Q: The binder covers an arginine-rich surface of helices, a short strand and a loop on holo-[acyl-carrier-protein] synthase from Alicyclobacillaceae.

Target: MSAEGETGVILGMGTDVVEIHRIRQAYERYGERLLLRVLAPGELAAAARMVEPRRIEYLAGRFAAKEALAKAAGMGLGRLRMAAVEVRLTPSGLTAVWLDAGMAQAFAGEAWHVSIAHGRTVAVATAIRERRDGAETSGRART

Starting nanobody: QVQLVESGGGLVQPGRSLRLSCAASGYPIELGFVAWYRQAPGKQRELVASINYHGITKYADSVKGRFTISRDNGKNTVYLQMNSLKPEDTAVYYCNVPNIDYWGQGTQVTVSS

Predicted structure:
């Protein structure tokens, strides 16, 4: 279901793929410290209610999503602090919530779209960064 | 707690080689973006080499063909092999993991005749 009449400018896009095995191995060595480095507080709460293997799959998906978000943001040299962005489910799908005040201000007025998929061995994510401009929407009433 | 410890610096003659190490504890280096930076006295810190989560490497033009970044996941360590060293390579070299905003303390490399 598209939002008919809305227009925007795509400012960036990113895709990333992560092997779930690599996440599992790191989790076996670092445990909760890995979760704290990758997951925002809301995501930590969600992960706490999961059992394996779902928790590892969730962590892998979020890792891939945050790598994809960093690419879509145009951030060089791995500058995204993963725990400072939450990938949050909304009625229209997954979005990014920027918990760092500077990033939230820098991305004000932008929409972020995230999609995550899992296969047996990999998690893949795509992120789209969009600036919405109500004055440019095709949904502007003519009647 | 996360720590990054650089080692391998020293005083060498032009044309010689050094290998720098960045040993990490408390963080799986294989899942991070790791970069080597250098800073000469009175100059801005500059990117020298980087390796990302996928193993893709990048180099500053001034070091291409002479320096090689690599990663040993078993030792949780990233290396910078520096060949054909020049006096212009003299600097303090820093290891950085931007994902967690963490820097090592640096290791001095001095290349002089």
């Amino acid at each position: 279901m598209s939002a008919e009449g809305e227009t925007g400018v795509i400012l960036g896009m990113g895709t990333d793929v992560v092997e779930i095995h690599r996440i599992r191995q790191a989790y076996e060595r670092y445990g909760e410290r890995l979760l704290l480095r990758v997951l925002a507080p809301g995501e930590l709460a969600a992960a706490a209610r999961m059992v394996e293997p779902r928790r590892i799959e969730y962590l892998a998906g979020r890792f891939a999503a945050k790598e994809a978000l960093a690419k879509a943001a145009g951030m060089g040299l791995g500058r995204l602090r993963m725990a400072a962005v939450e990938v949050r489910l909304t009625p229209s799908g997954l979005t990014a919530v920027w918990l760092d005040a500077g990033m939230a201000q820098a991305f004000a007025g932008e929409a972020w779209h995230v999609s995550i998929a899992h296969g047996r061995t990999v998690a893949v994510a795509t992120a789209i960064r969009e600036r919405r401009d109500g004055a440019e929407t095709s949904g502007r009433a003519r009647t | 707690q996360v720590q990054l410890v650089e080692s391998g610096g020293g005083l060498v003659q032009p044309g010689r080689s050094l290998r720098l190490s960045c040993a990490a504890s408390g963080y799986p280096i294989e899942l991070g973006f790791v970069a080597w930076y250098r800073q000469a006295p009175g100059k801005q810190r500059e990117l020298v080499a980087s390796i990302n989560y996928h193993g893709i490497t990048k180099y500053a033009d001034s070091v291409k063909g002479r320096f090689t970044i690599s990663r040993d996941n078993g030792k949780n360590t990233v290396y910078l092999q520096m060949n054909s060293l020049k006096p212009e390579d003299t600097a303090v070299y820093y290891c950085n993991v931007p994902n967690i905003d963490y820097w090592g303390q640096g290791t001095q490399v001095t290349v002089s005749s």

How should I read the comparisons?

A: All structures and binding outcomes here are computed, not measured. Each mutant is compared with the template, the best design so far. Numbering is sequential along each chain, not by an antibody scheme.

Q: Does D101Y, in CDR3, impair binding?

A: Yes, predicted binding is impaired. The binder's Asp101 forms a salt bridge with target Arg81, which tyrosine cannot keep. The mutant has no reliable pose, so the cause is uncertain.

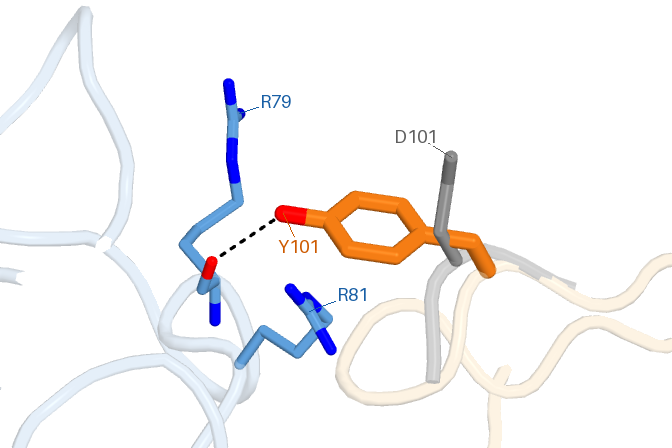
D101Y near target Arg79 and Arg81, with the old side chain gray, the new one orange and target residues blue. In every panel, a dashed line is a polar contact in that particular model; the text follows the consensus of the predictions, so the two can differ.

Q: Is Y53E, in CDR2, an upgrade?

A: No, a large predicted downgrade. The binder's Tyr53 rests against target Phe63 and makes a backbone hydrogen bond to Arg22. No dependable pose emerges with glutamate, perhaps because the ring packing is gone.

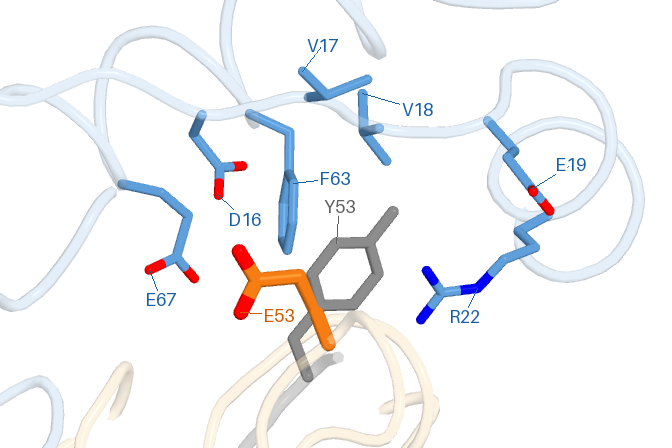
Y53E near target Asp16, Arg22 and Phe63.

Q: How does Y53D compare with the template?

A: It probably underperforms by a wide margin. The model cannot place this mutant confidently, and short, charged aspartate seems a poor partner for target Phe63.

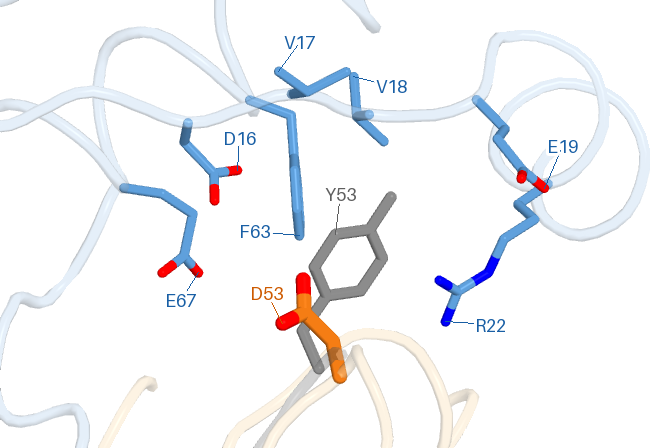
Y53D overlaid on the template's pose, near target Arg22 and Phe63.

Q: Should I worry that D101Q might wreck binding?

A: No, predicted binding stays about level, and the template stands. Gln101 has no steady contact, so the bridge to target Arg81 looks dispensable, and D101Y may suffer from bulk instead. Elsewhere, the binder's Tyr53 and His54 gain hydrogen bonds to the target's Val17 backbone, while Asn99 loses one to Gly78.

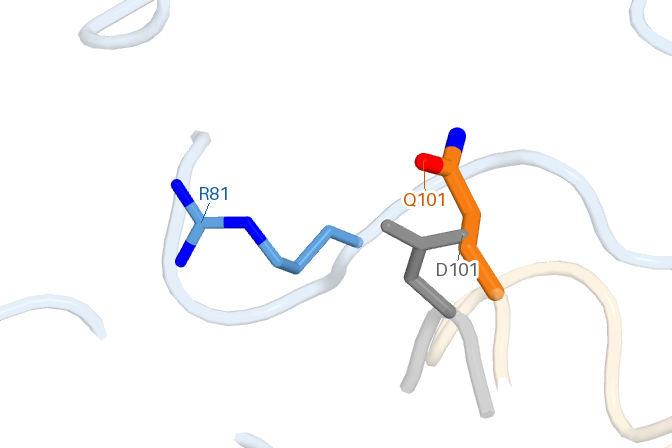
D101Q near target Arg81.

Q: Is binding better after Y53Q, or not?

A: Not. It's predicted to be far worse, with no trustworthy pose. Glutamine is neutral, so charge alone cannot explain the losses here. It too lacks a ring to lay against target Phe63.

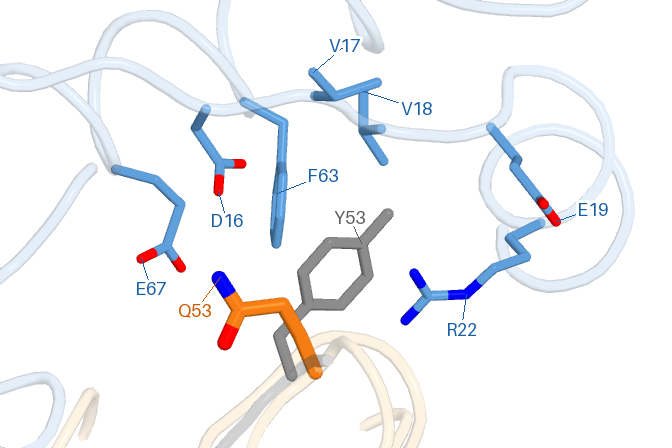
Y53Q near target Asp16, Phe63 and Glu67.

Q: Does Y53R weaken binding?

A: Yes, severely, in the prediction. Target Asp16 and Glu67 are nearby, yet arginine yields no settled pose. A long, flexible cation apparently cannot replace the ring either.

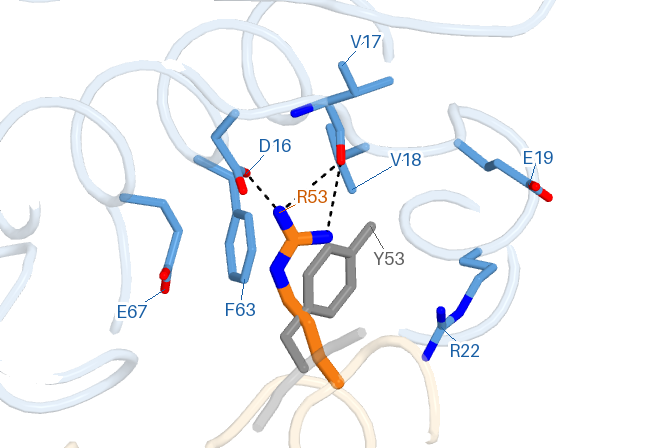
Y53R near target Asp16, Arg22 and Glu67.

Q: Is Y27Q, in CDR1, an upgrade?

A: No, a predicted downgrade. The binder's Tyr27 lies against target Arg37, and aromatic faces pair well with arginine. Glutamine probably gives up that benefit, though its pose is uncertain.

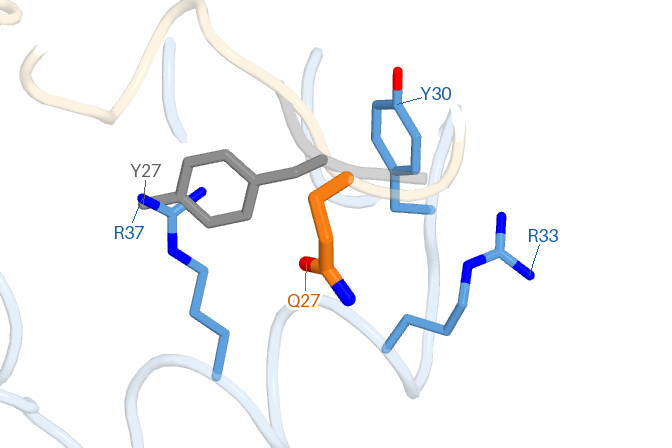
Y27Q near target Tyr30, Arg33 and Arg37.

Q: How does N99Q, in CDR3, measure up?

A: It probably outperforms the template, and it takes over that role. The binder's Asn99 hydrogen-bonds to the backbone of target Gly78. Gln99 instead hydrogen-bonds to Glu67, packs against Met82 and pairs backbones with it. The extra carbon plausibly supplies the reach. The binder's Tyr53 and His54 also gain contacts around target Asp16 and Val17, but these appear with D101Q too, without a net benefit.

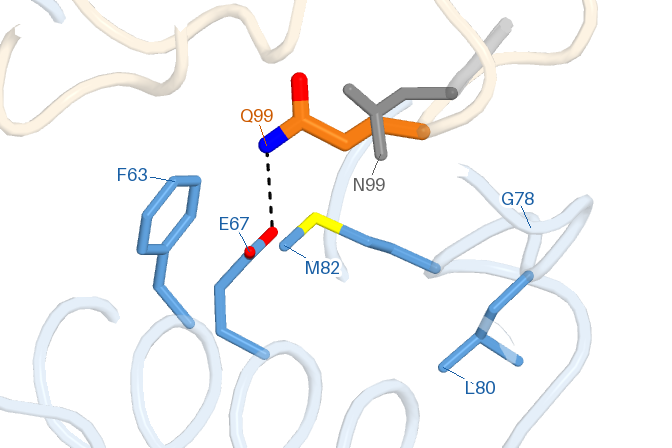
N99Q near target Glu67, Gly78 and Met82.

Q: I'm worried about I100M, next door. Should I be?

A: Yes, binding is predicted to worsen sharply. The binder's Ile100 packs against target Arg37, which methionine only grazes. Gln99 also loses its hydrogen bonds to target Glu67 and Met82, suggesting that isoleucine helps position CDR3.

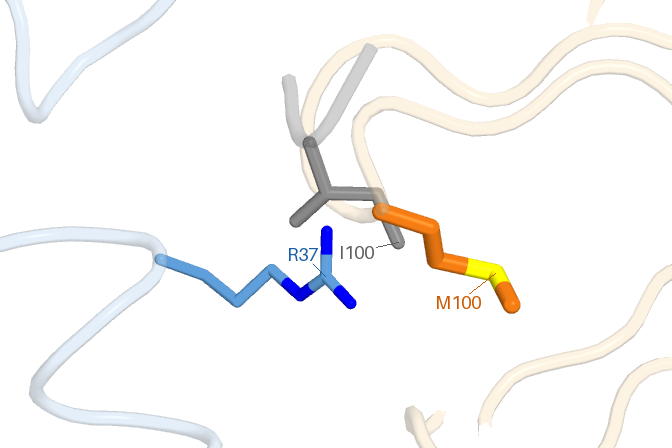
I100M near target Arg37, with the template overlaid on the mutant's pose.

Q: With Gln99 in place, is binding better after Y53D?

A: No, it's again predicted to be far worse. The binder's Tyr53 now touches target Asp16, Val17, Val18, Arg22, Phe63 and Glu67. Aspartate gives no reliable pose, and would presumably lose packing while bringing negative charge near two acids.

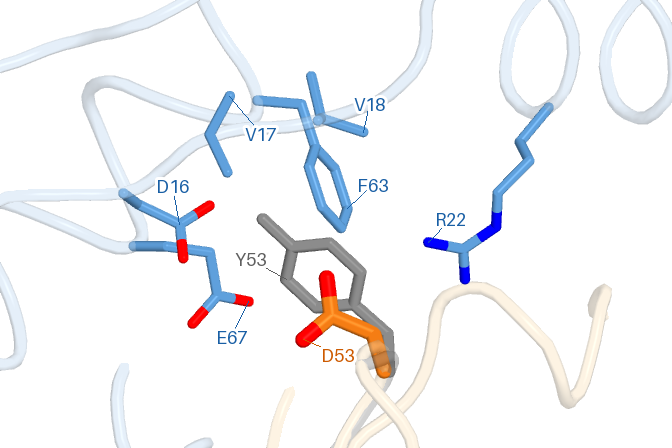
Y53D near target Asp16, Val18, Phe63 and Glu67.

Q: Does E30Y, in CDR1, impair binding?

A: Yes, predicted binding is badly impaired. The binder's Glu30 holds target Arg22 through a salt bridge and a backbone hydrogen bond. Tyrosine removes the charge, which may be why no convincing pose appears.

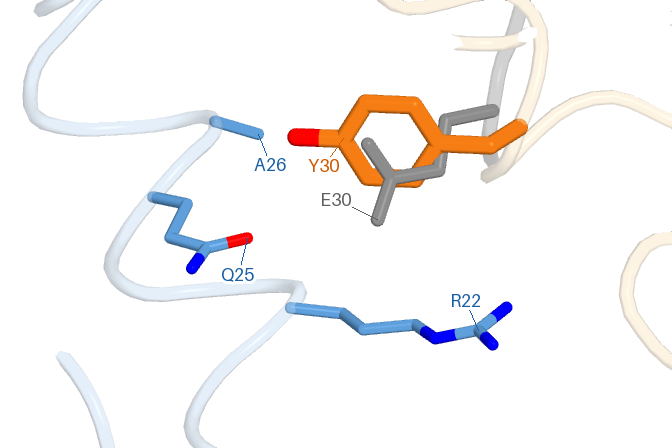
E30Y near target Arg22, Gln25 and Ala26.

Q: Is L31K an upgrade?

A: No, a steep predicted downgrade. The binder's Leu31 sits against target Ile23, Ala26 and Phe63. The mutant's pose is unresolved, but burying a charge in that nonpolar patch is likely costly.

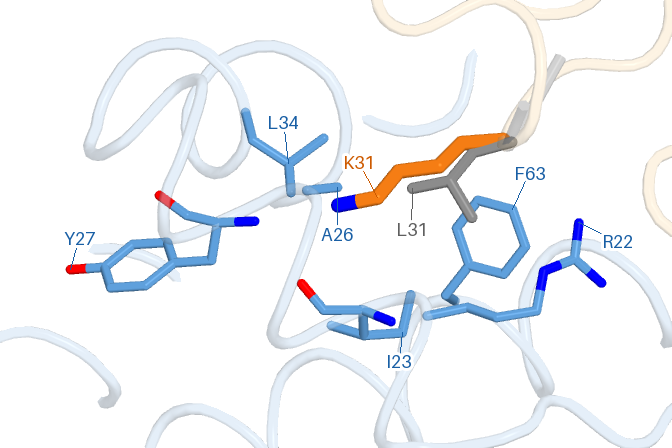
L31K overlaid on the template's pose, near target Ile23, Ala26 and Phe63.

Q: How does I100V compare with the template?

A: It probably underperforms, though less than I100M. Valine still packs against target Arg37, but the binder's Gln99 loses its backbone bond to Met82. Both isoleucine's branching and its length seem to matter.

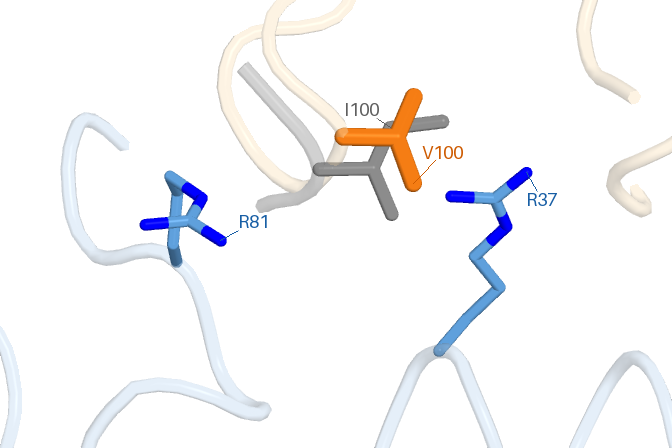
I100V near target Arg37 and Arg81.

Q: Should I worry that Y53H might wreck binding?

A: No, it should enhance it, and this becomes the template. Like tyrosine, the binder's His53 hydrogen-bonds to target Asp16 and Arg22 and packs against Phe63 and Glu67, though it drops the Val17 and Val18 contacts. The binder's Leu31 trades target Ala26 for Arg22, and Tyr102 meets Arg37. A smaller polar ring may fit better, but the contacts don't clearly explain the gain.

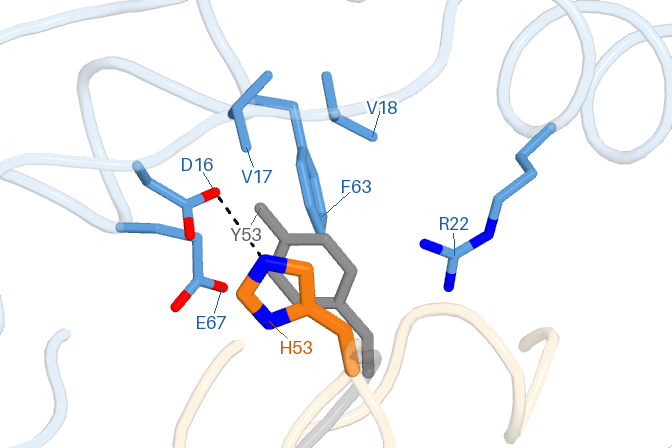
Y53H near target Asp16, Arg22, Phe63 and Glu67.

Q: Is binding better after Q99L, or not?

A: Not. It's expected to be much worse, and the pose is uncertain. Leucine might suit target Met82, but it cannot replace glutamine's hydrogen bond to Glu67, so a polar tip seems important.

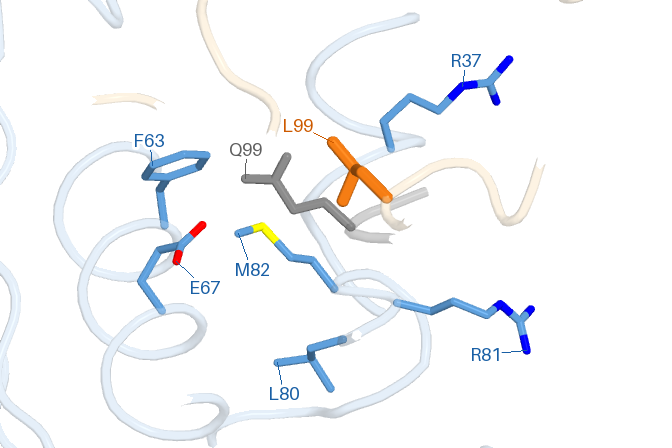
Q99L near target Glu67 and Met82.

Q: Does E30R impair binding?

A: Yes, heavily, by prediction, leaving no dependable pose. It replaces the acid paired with target Arg22 with a like charge. Together with E30Y, this suggests the salt bridge matters.

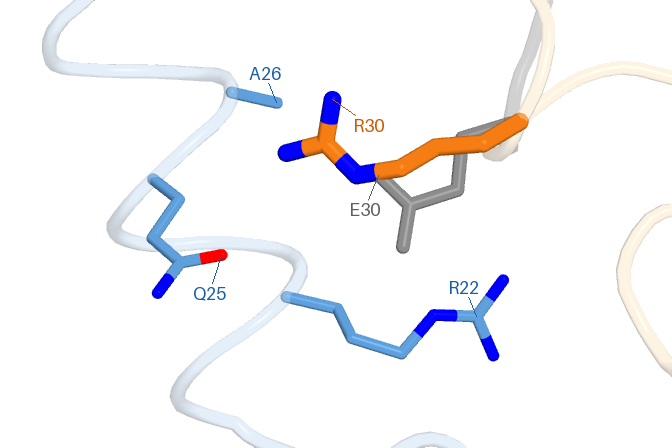
E30R overlaid on the template's pose, near target Arg22, Gln25 and Ala26.

Q: Is P98G, in CDR3, an upgrade?

A: Yes, a predicted upgrade, and it is kept. The binder's Pro98 packs against target Arg79, whereas glycine only brushes Gly78 through Arg81. The contacts don't account for the gain, though a freer backbone may let CDR3 settle more comfortably.

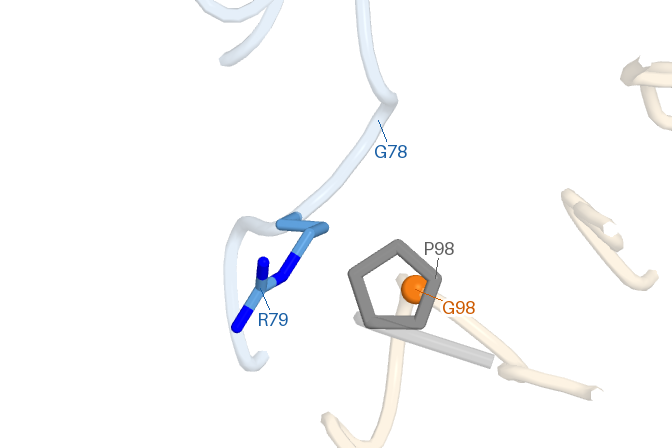
P98G near target Gly78 and Arg79.

Q: Which design is best overall?

A: The one carrying N99Q, Y53H and P98G. Its predicted binding is far better than the starting nanobody's, with a confidently modelled interface.

Final sequence: QVQLVESGGGLVQPGRSLRLSCAASGYPIELGFVAWYRQAPGKQRELVASINHHGITKYADSVKGRFTISRDNGKNTVYLQMNSLKPEDTAVYYCNVGQIDYWGQGTQVTVSS

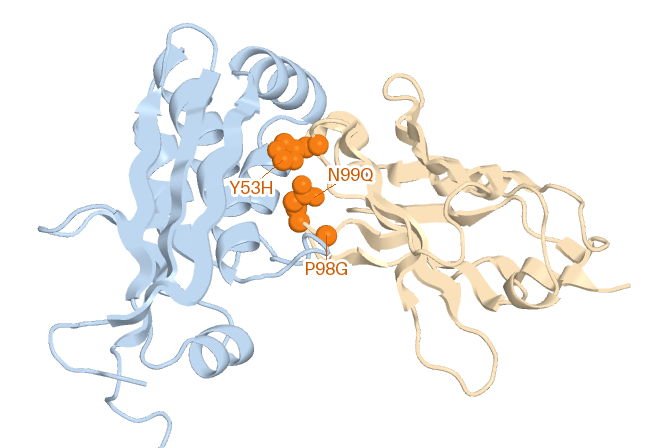
The final complex, with the target pale blue, the binder pale orange and the changed side chains as orange spheres.

Q: What does this target want from a binder?

A: In CDR1, the predictions favor aromatic Tyr27 against target Arg37, acidic Glu30 paired with Arg22, and nonpolar Leu31 against Ile23 and Phe63. In CDR2, they favor a ring at 53, histidine over tyrosine, between target Asp16, Phe63 and Glu67.

In CDR3, they favor flexible Gly98, a Gln99 that reaches target Glu67 and Met82, and branched Ile100 against Arg37. The binder's Asp101 ends up bridging to target Arg79, although glutamine is tolerated there in the starting design. The binder's Phe33, Tyr37 and Leu47 cover target Leu77, but no mutant tests them.

The predictions argue against acids, glutamine or arginine at binder position 53, losing the ring at 27 or the acid at 30, lysine at 31, leucine at 99, methionine or valine at 100, and tyrosine at 101.